# Mutating a nanobody against a HIT family protein

The target was a HIT family protein from Fastidiosibacteraceae.

Target sequence: MTAFVLDKRLADSSSLIKDLGDVQLRLSNNALVTWFLIVPKVSVIEWFELDLEMQLRLNALINTLSRFLKEDLHVDKVNVATIGNVVSQMHIHVIGRKKDDFCWPDVVWGKSESQAYEAHQKDDLISSLLTLI

Starting nanobody: EVQLVESGGGVVQPGGSLRLSCAASGFTLRILVMYWYRQAAGIERELIASINVLGDPEYVDSVKGRFTISRDNSENTMYLQMNSLRAEDTGLYYCASPGGRSYRERSRSILYWGQGTLVTVSS

The predicted pose of the binder on its target:
């Protein structure tokens, strides 16, 4: 028996939106962009190591988040990536990018800028998303 | 524009089966939570089944084991397979969805509804 344990660095840098059973959906604490983290409860670390059913389940969630970002939050682009160079535990970034955000057109990975969410702002964002999933 | 159209209702004997369909247009249904509700005469609509964005179903106790929710991504259609029907299952059946274009909704719980399809279980 192996219980899933979320990497502390992911836990400390994000807030839980919803536990979907075999997947956690989380919001990065950095409010400079809307930044979702999808964390499947798996021990493998690479996308290609996921079985096909998990890949399809994750793809559905990526698409839901992407539509939310574009249609509800009116972002200019959605960035989707798995990186894992610092935190190897499997997680997928889904990020809303605007042409006037803090680092357009650069990618947000590796940037030191951050800003905390206001509690009301975070609660409103999460509540809106929860009606869709 | 978001539209939901239910079909497949009819008259059936107790113990029989029906399969309801919910055809969606104006959004891709596999990327949103989808619901089935029913309404018996004189009663408020009640949630009976849901399918989340991952495809995981949930059911209320009164239908669990008898009803199966599913969806077909290629037809953008959700289904409710109803087996072992009982008189108390009689009612108007609706599919519901938060839709794909709700950015202006303050309440975040606004649902789009179909017209409903009538199921009558009579001996």
């Amino acid at each position: 028996m192996t219980a899933f344990v979320l990497d502390k660095r992911l836990a400390d840098s994000s807030s839980l939106i919803k536990d979907l059973g075999d997947v956690q959906l989380r919001l990065s604490n950095n409010a400079l962009v809307t930044w979702f983290l999808i964390v499947p409860k798996v021990s493998v670390i690479e996308w290609f190591e996921l079985d096909l059913e998990m890949q399809l389940r994750l793809n559905a969630l990526i698409n839901t988040l992407s539509r939310f970002l574009k249609e509800d939050l009116h972002v200019d682009k959605v960035n989707v990536a798995t990186i894992g160079n610092v935190v190897s535990q499997m997680h997928i970034h889904v990020i809303g990018r605007k042409k006037d955000d803090f680092c357009w057109p650069d990618v947000v990975w590796g940037k030191s800028e951050s800003q905390a969410y206001e509690a009301h702002q975070k609660d409103d964002l999460i509540s809106s998303l929860l009606t869709l999933i | 524009e978001v539209q939901l159209v239910e079909s497949g209702g009819g008259v059936v004997q107790p113990g029989g089966s029906l399969r309801l369909s919910c055809a969606a247009s104006g959004f891709t249904l596999r990327i949103l939570v989808m619901y089935w509700y029913r309404q018996a005469a004189g009663i408020e609509r009640e949630l009976i089944a849901s399918i989340n964005v991952l495809g995981d179903p949930e059911y209320v106790d009164s239908v669990k084991g008898r009803f199966t929710i599913s969806r077909d991504n290629s037809e953008n259609t959700m289904y409710l397979q109803m087996n072992s029907l009982r008189a108390e299952d009689t009612g108007l059946y609706y599919c519901a969805s938060p839709g794909g274009r709700s950015y202006r909704e303050r309440s975040r719980s606004i649902l789009y509804w179909g017209q409903g399809t009538l199921v009558t279980v009579s001996s």

All structures and binding effects described here were computed, not measured.

## Step 1: Histidine in place of Arg30, alanine in place of Pro98

The predicted binding outcome for this pair, compared with the start, was a large loss. In the nanobody (numbered sequentially), Arg30 of CDR1 had only grazed target Asn63, while Pro98 of CDR3 had rested against target Leu132. The variant had no reliable pose, and neither mutation could be blamed alone.

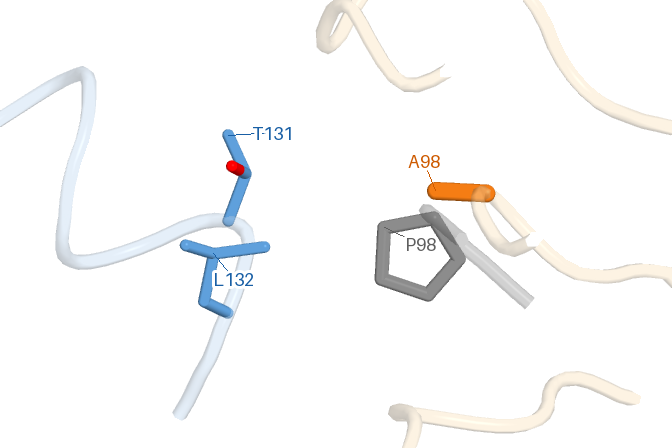
Alanine in place of Pro98 near target Thr131 and Leu132, with the old side chain gray, the new one orange and target residues blue. Here and below, any dashes link polar atoms that lie close in one sampled model; the discussion ignores those that don't recur across predictions.

## Step 2: Isoleucine in place of Gly100

With this CDR3 mutation, the target was predicted to be held far more weakly. Gly100 had merely brushed target Glu71, yet no convincing complex formed with isoleucine. The loop may have needed glycine's small size or flexibility.

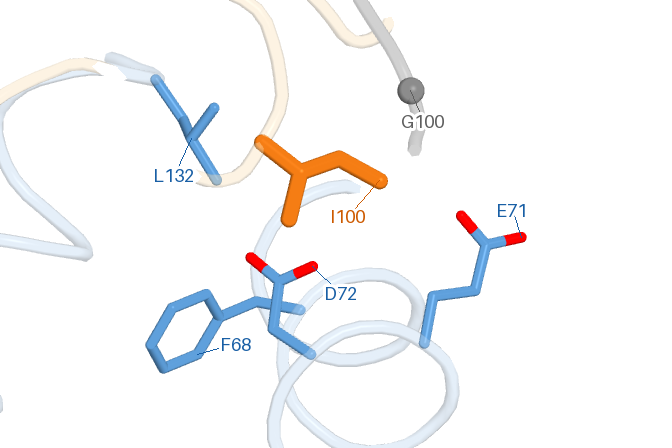
Isoleucine in place of Gly100, laid onto the earlier pose beside target Phe68, Glu71, Asp72 and Leu132.

## Step 3: Glycine in place of Pro98, leucine in place of Gly100

These mutations were expected to weaken binding greatly. They removed the proline ring from target Leu132 and again put bulk at position 100, leaving the pose uncertain. The starting design remained the current lead.

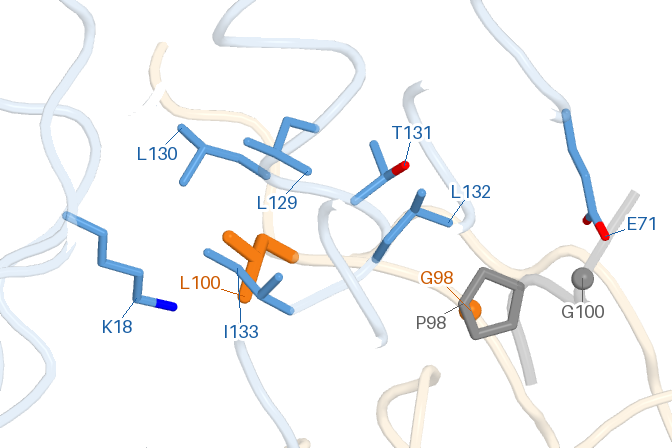
Glycine in place of Pro98 and leucine in place of Gly100, laid onto the earlier pose near target Glu71, Thr131 and Leu132.

## Step 4: Arginine in place of Ile31

Against the current lead, the computed outcome was a gain. Ile31 in CDR1 had leaned on target Arg67 and hydrogen-bonded through its backbone to target Thr64. Arginine still lay against Arg67, despite their like charges, and formed a salt bridge with target Glu71.

The pose also shifted, so the bridge may not explain everything. Binder Val33 moved its backbone hydrogen bond from target Leu132 to Thr131, and binder Asn52 bonded to the backbone of target Ile133, while binder Leu32 and Val53 lost packing on this C-terminal stretch. The mutation was carried forward.

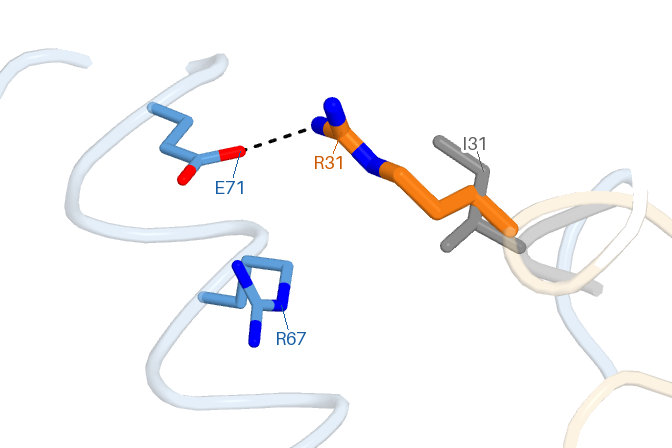
Arginine in place of Ile31 near target Arg67 and Glu71, with the old binder laid onto the new pose.

## Step 5: Tyrosine in place of Leu32, proline in place of Val33

With both CDR1 mutations adopted, the modelled hold on the target was tighter. Tyr32 settled against target Leu132, which leucine had hardly reached. Pro33 kept valine's contacts with target Leu132 and Ile133 but not its backbone hydrogen bond to Thr131.

In CDR2, Val53 gained packing and a backbone hydrogen bond with target Ile133, and Leu54 met target Leu20. Better hydrophobic contact plausibly outweighed losing the Glu71 salt bridge and binder Asn52's hold on Ile133. Both mutations joined the current lead.

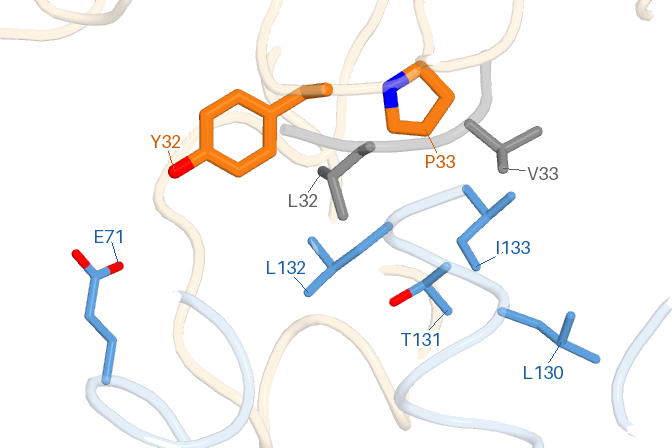
Tyrosine in place of Leu32 and proline in place of Val33, near target Glu71 and Leu130 through Ile133.

## Step 6: Tyrosine in place of Val53

This CDR2 mutation was expected to weaken binding severely. Valine had sat against target Ile133, backbone bonded to backbone, whereas tyrosine gave no dependable pose. The aromatic ring was probably too large for the space.

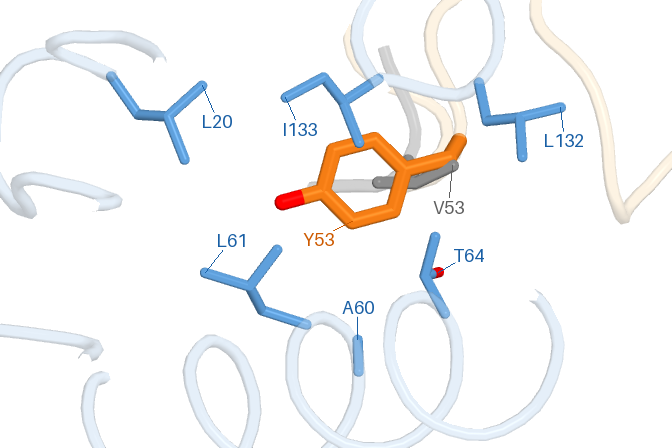
Tyrosine in place of Val53 among target Leu20, Leu61, Thr64 and Ile133.

## Step 7: Tyrosine in place of Val53, threonine in place of Arg106

Relative to the current lead, the predicted result was a heavy loss. Arg106 in CDR3 had made a salt bridge with target Asp72, hydrogen-bonded to Ser128 and Thr131, and lain along Thr131 and Leu132. The variant could not be placed reliably, but Tyr53 alone had already done that, so threonine's cost was unknown.

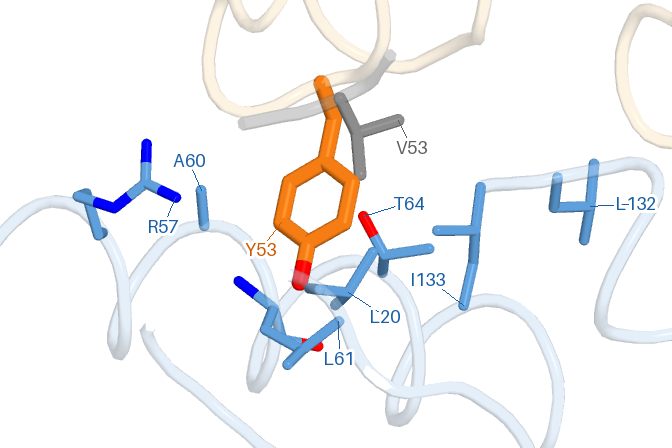
Tyrosine in place of Val53, laid onto the earlier pose near target Leu20, Leu61, Thr64 and Ile133.

## Step 8: Tryptophan in place of Leu54, isoleucine in place of Tyr103

A nanobody carrying this pair was predicted to grip far more weakly. Leu54 in CDR2 had fitted against target Leu20, Arg57 and Leu61, and Tyr103 in CDR3 against target Phe68, Asp72 and Ser128. No trustworthy pose remained, perhaps through crowding at 54, loss of the ring at 103, or both.

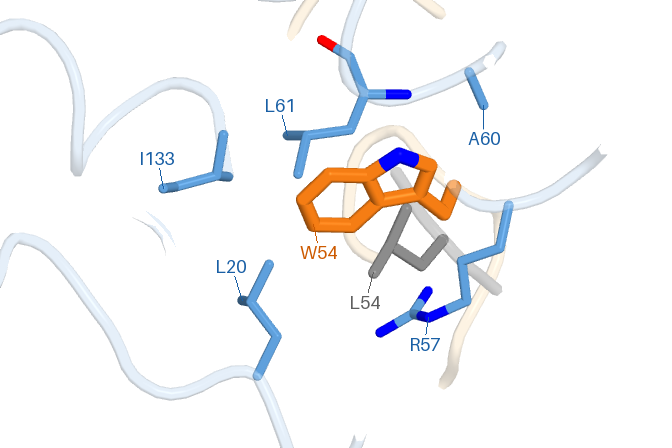
Tryptophan in place of Leu54 near target Leu20, Arg57 and Leu61.

## Step 9: Serine in place of Arg30, valine in place of Gly99

The computed outcome was a gain over the current lead. Neither position touched the target consistently, before or after, but binder Pro98 gained packing against target Thr131 and Leu132. Valine may have steadied CDR3 next to that proline, although its effect was not separated from serine's in CDR1. Both were kept.

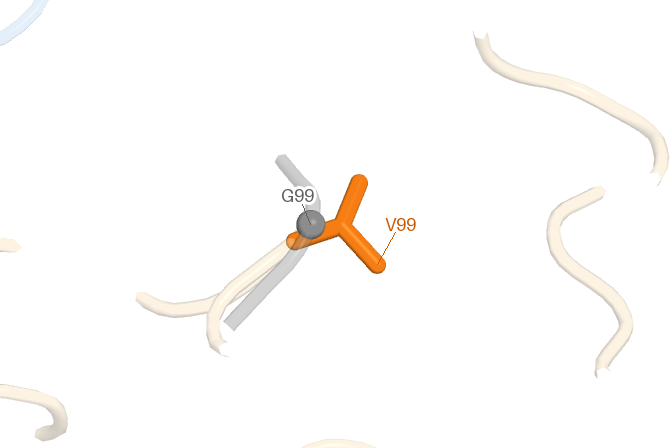
Valine in place of Gly99, with no target residue close enough to draw.

## Step 10: Leucine in place of Ser107

With this CDR3 mutation, the target was predicted to be held more tightly. Serine had only skimmed target Asp124 and Ser128, whereas leucine lay against both and Ser127. Even polar helix residues offer carbon atoms to pack against, which probably suited the longer side chain. Binder Pro98 lost its packing with target Thr131, but the variant became the current lead.

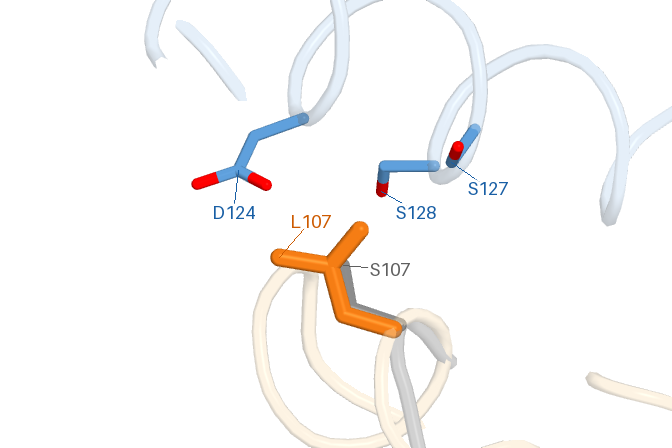
Leucine in place of Ser107 beside target Asp124, Ser127 and Ser128.

## Step 11: Tyrosine in place of Ile110

This mutation was expected to leave binding about as it was. Neither side chain made lasting contact with the target from this CDR3 position, and the current lead kept isoleucine.

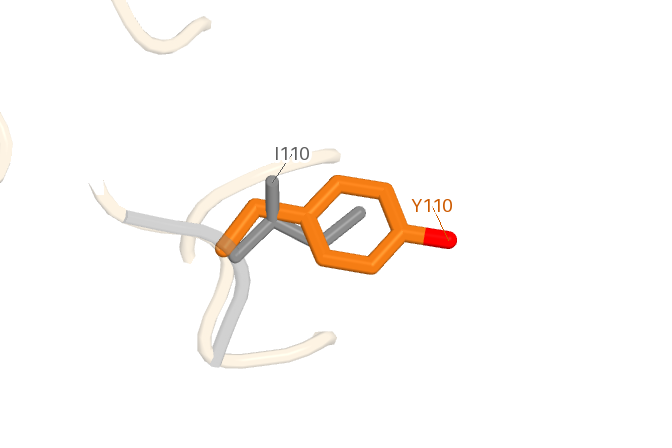
Tyrosine in place of Ile110, with no target residue near enough to show.

## Step 12: Arginine in place of Tyr103, tyrosine in place of Leu107

Compared with the current lead, the modelled outcome was a large loss. Binder Tyr103 had nestled among target Phe68, Asp72, Leu73 and Ser128, hydrogen-bonding to the backbone of Asp124 and Leu125, with binder Leu107 packed nearby. Neither replacement kept a stable contact. Binder Arg106 also lost its bonds to target Asp72 and Ser128, and binder Pro98 came off target Leu132, suggesting that much of CDR3 had loosened.

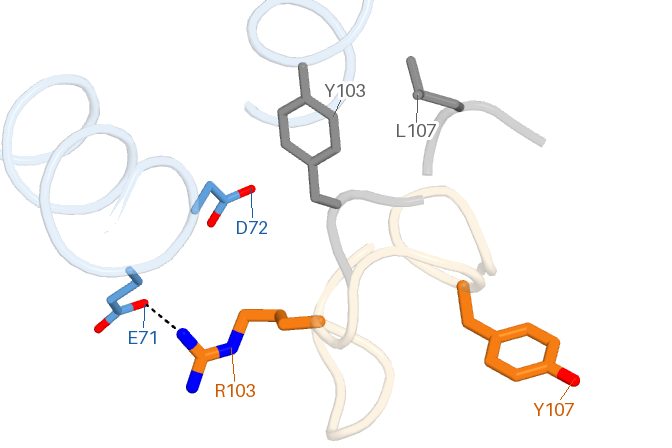
Arginine in place of Tyr103 and tyrosine in place of Leu107, with target Glu71 and Asp72 and the old binder laid onto the new pose.

## Step 13: Proline in place of Leu107

With proline here, the predicted hold was far weaker. Leucine's packing gave way to glancing contact with target Ser127, Ser128 and Thr131. Binder Tyr103 lost its bonds to the target backbone, and binder Arg101 took over the salt bridge to target Asp72 from Arg106. Proline's constrained backbone probably reshaped the loop.

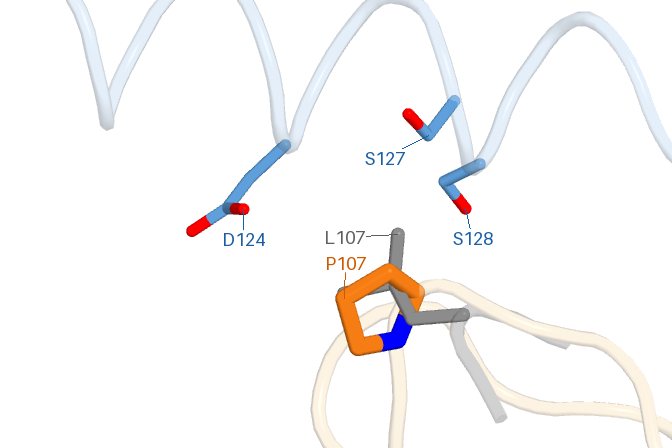
Proline in place of Leu107 beside target Asp124, Ser127 and Ser128.

## Step 14: Leucine in place of Arg31, alanine in place of Pro98

This pair was expected to weaken binding sharply. Leu31 still rested on target Arg67, now without the like charge, while Ala98 scarcely reached target Leu132, where proline had packed. Losing proline was a plausible cause, but these modest contact changes did not fully explain the drop.

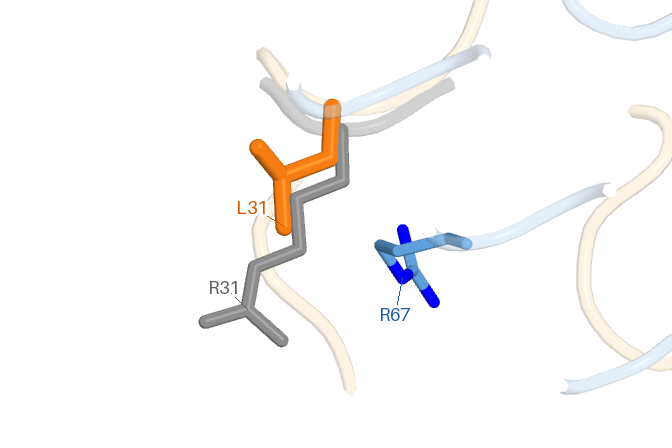
Leucine in place of Arg31 beside target Arg67.

## Step 15: Lysine in place of Asn52, glycine in place of Val53

The predicted outcome against the current lead was a steep loss. In CDR2, Asn52 had lightly touched target Leu20 and Ile133, while Val53 had held Ile133 closely. The variant found no credible pose. Glycine removed a packing side chain and lysine put a charge near a hydrophobic patch, and either could have been responsible.

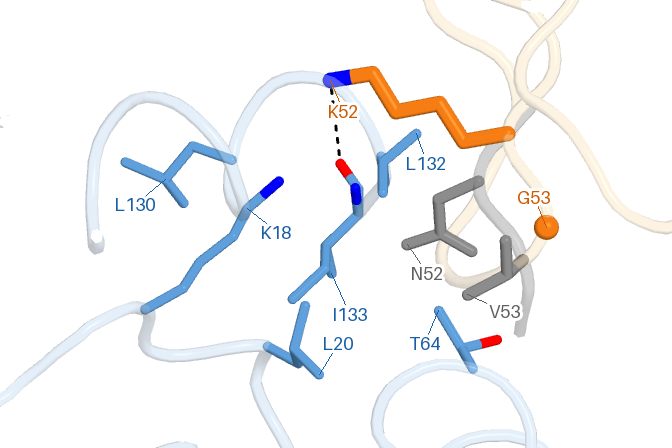
Lysine in place of Asn52 and glycine in place of Val53, near target Lys18, Leu20 and Ile133.

## Step 16: Asparagine in place of Pro33, serine in place of Arg106

With these mutations, the target was predicted to be held much more weakly. Binder Pro33 had covered target Leu132 and Ile133, and binder Arg106 had paired with target Asp72. The pose became unreliable, perhaps because small polar residues supplied neither the hydrophobic surface nor the long, charged reach.

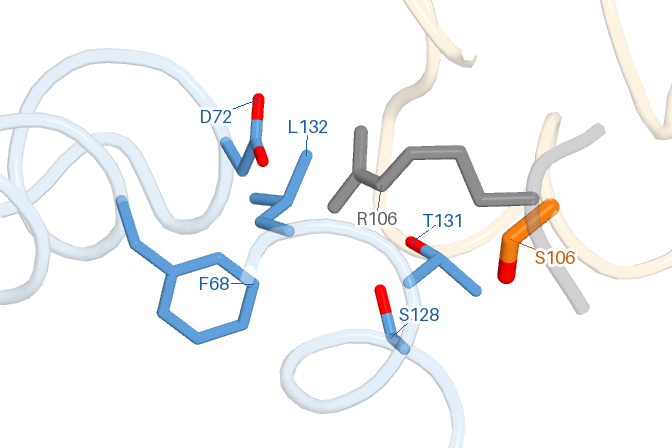
Serine in place of Arg106 near target Asp72, Ser128, Thr131 and Leu132.

## The final design

The best design was the one from step 10, predicted to bind far better than the start. It carried Ser30, Arg31, Tyr32, Pro33, Val99 and Leu107.

Final sequence: EVQLVESGGGVVQPGGSLRLSCAASGFTLSRYPMYWYRQAAGIERELIASINVLGDPEYVDSVKGRFTISRDNSENTMYLQMNSLRAEDTGLYYCASPVGRSYRERLRSILYWGQGTLVTVSS

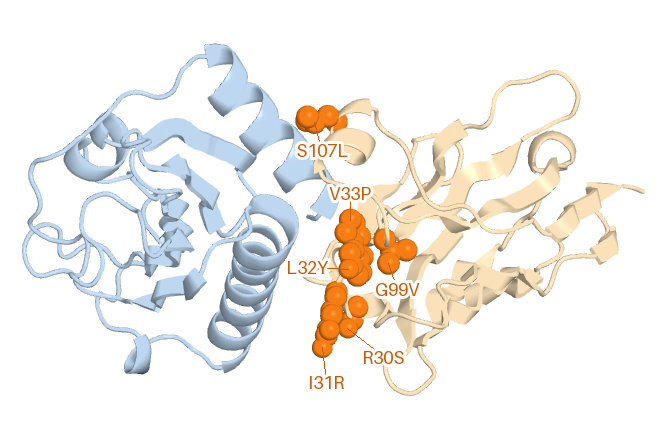
The whole final complex, with the target pale blue, the binder pale orange and side chains that differ from the start as orange spheres.

## What this target wants from a binder

The predictions favored covering the target's C-terminal Leu132 and Ile133 with rings and compact hydrophobic side chains: binder Tyr32, Pro33, Val53 and Pro98. Alongside them, binder Leu54 met target Leu20 and Leu61, and binder Asp56 paired with target Arg57. Arginine was preferred to isoleucine at binder position 31, despite nearby target Arg67.

Along the target's helices, they favored a CDR3 with tyrosine at 103 for packing and hydrogen bonds, arginine at 106 to reach target Asp72, and leucine at 107 against target Asp124, Ser127 and Ser128.

The clearest things to avoid in the binder were tyrosine at 53, isoleucine at 100 and proline at 107, each a large predicted loss on its own. Every variant that replaced Pro98, Tyr103 or Arg106 also fared badly, though always with a second mutation present.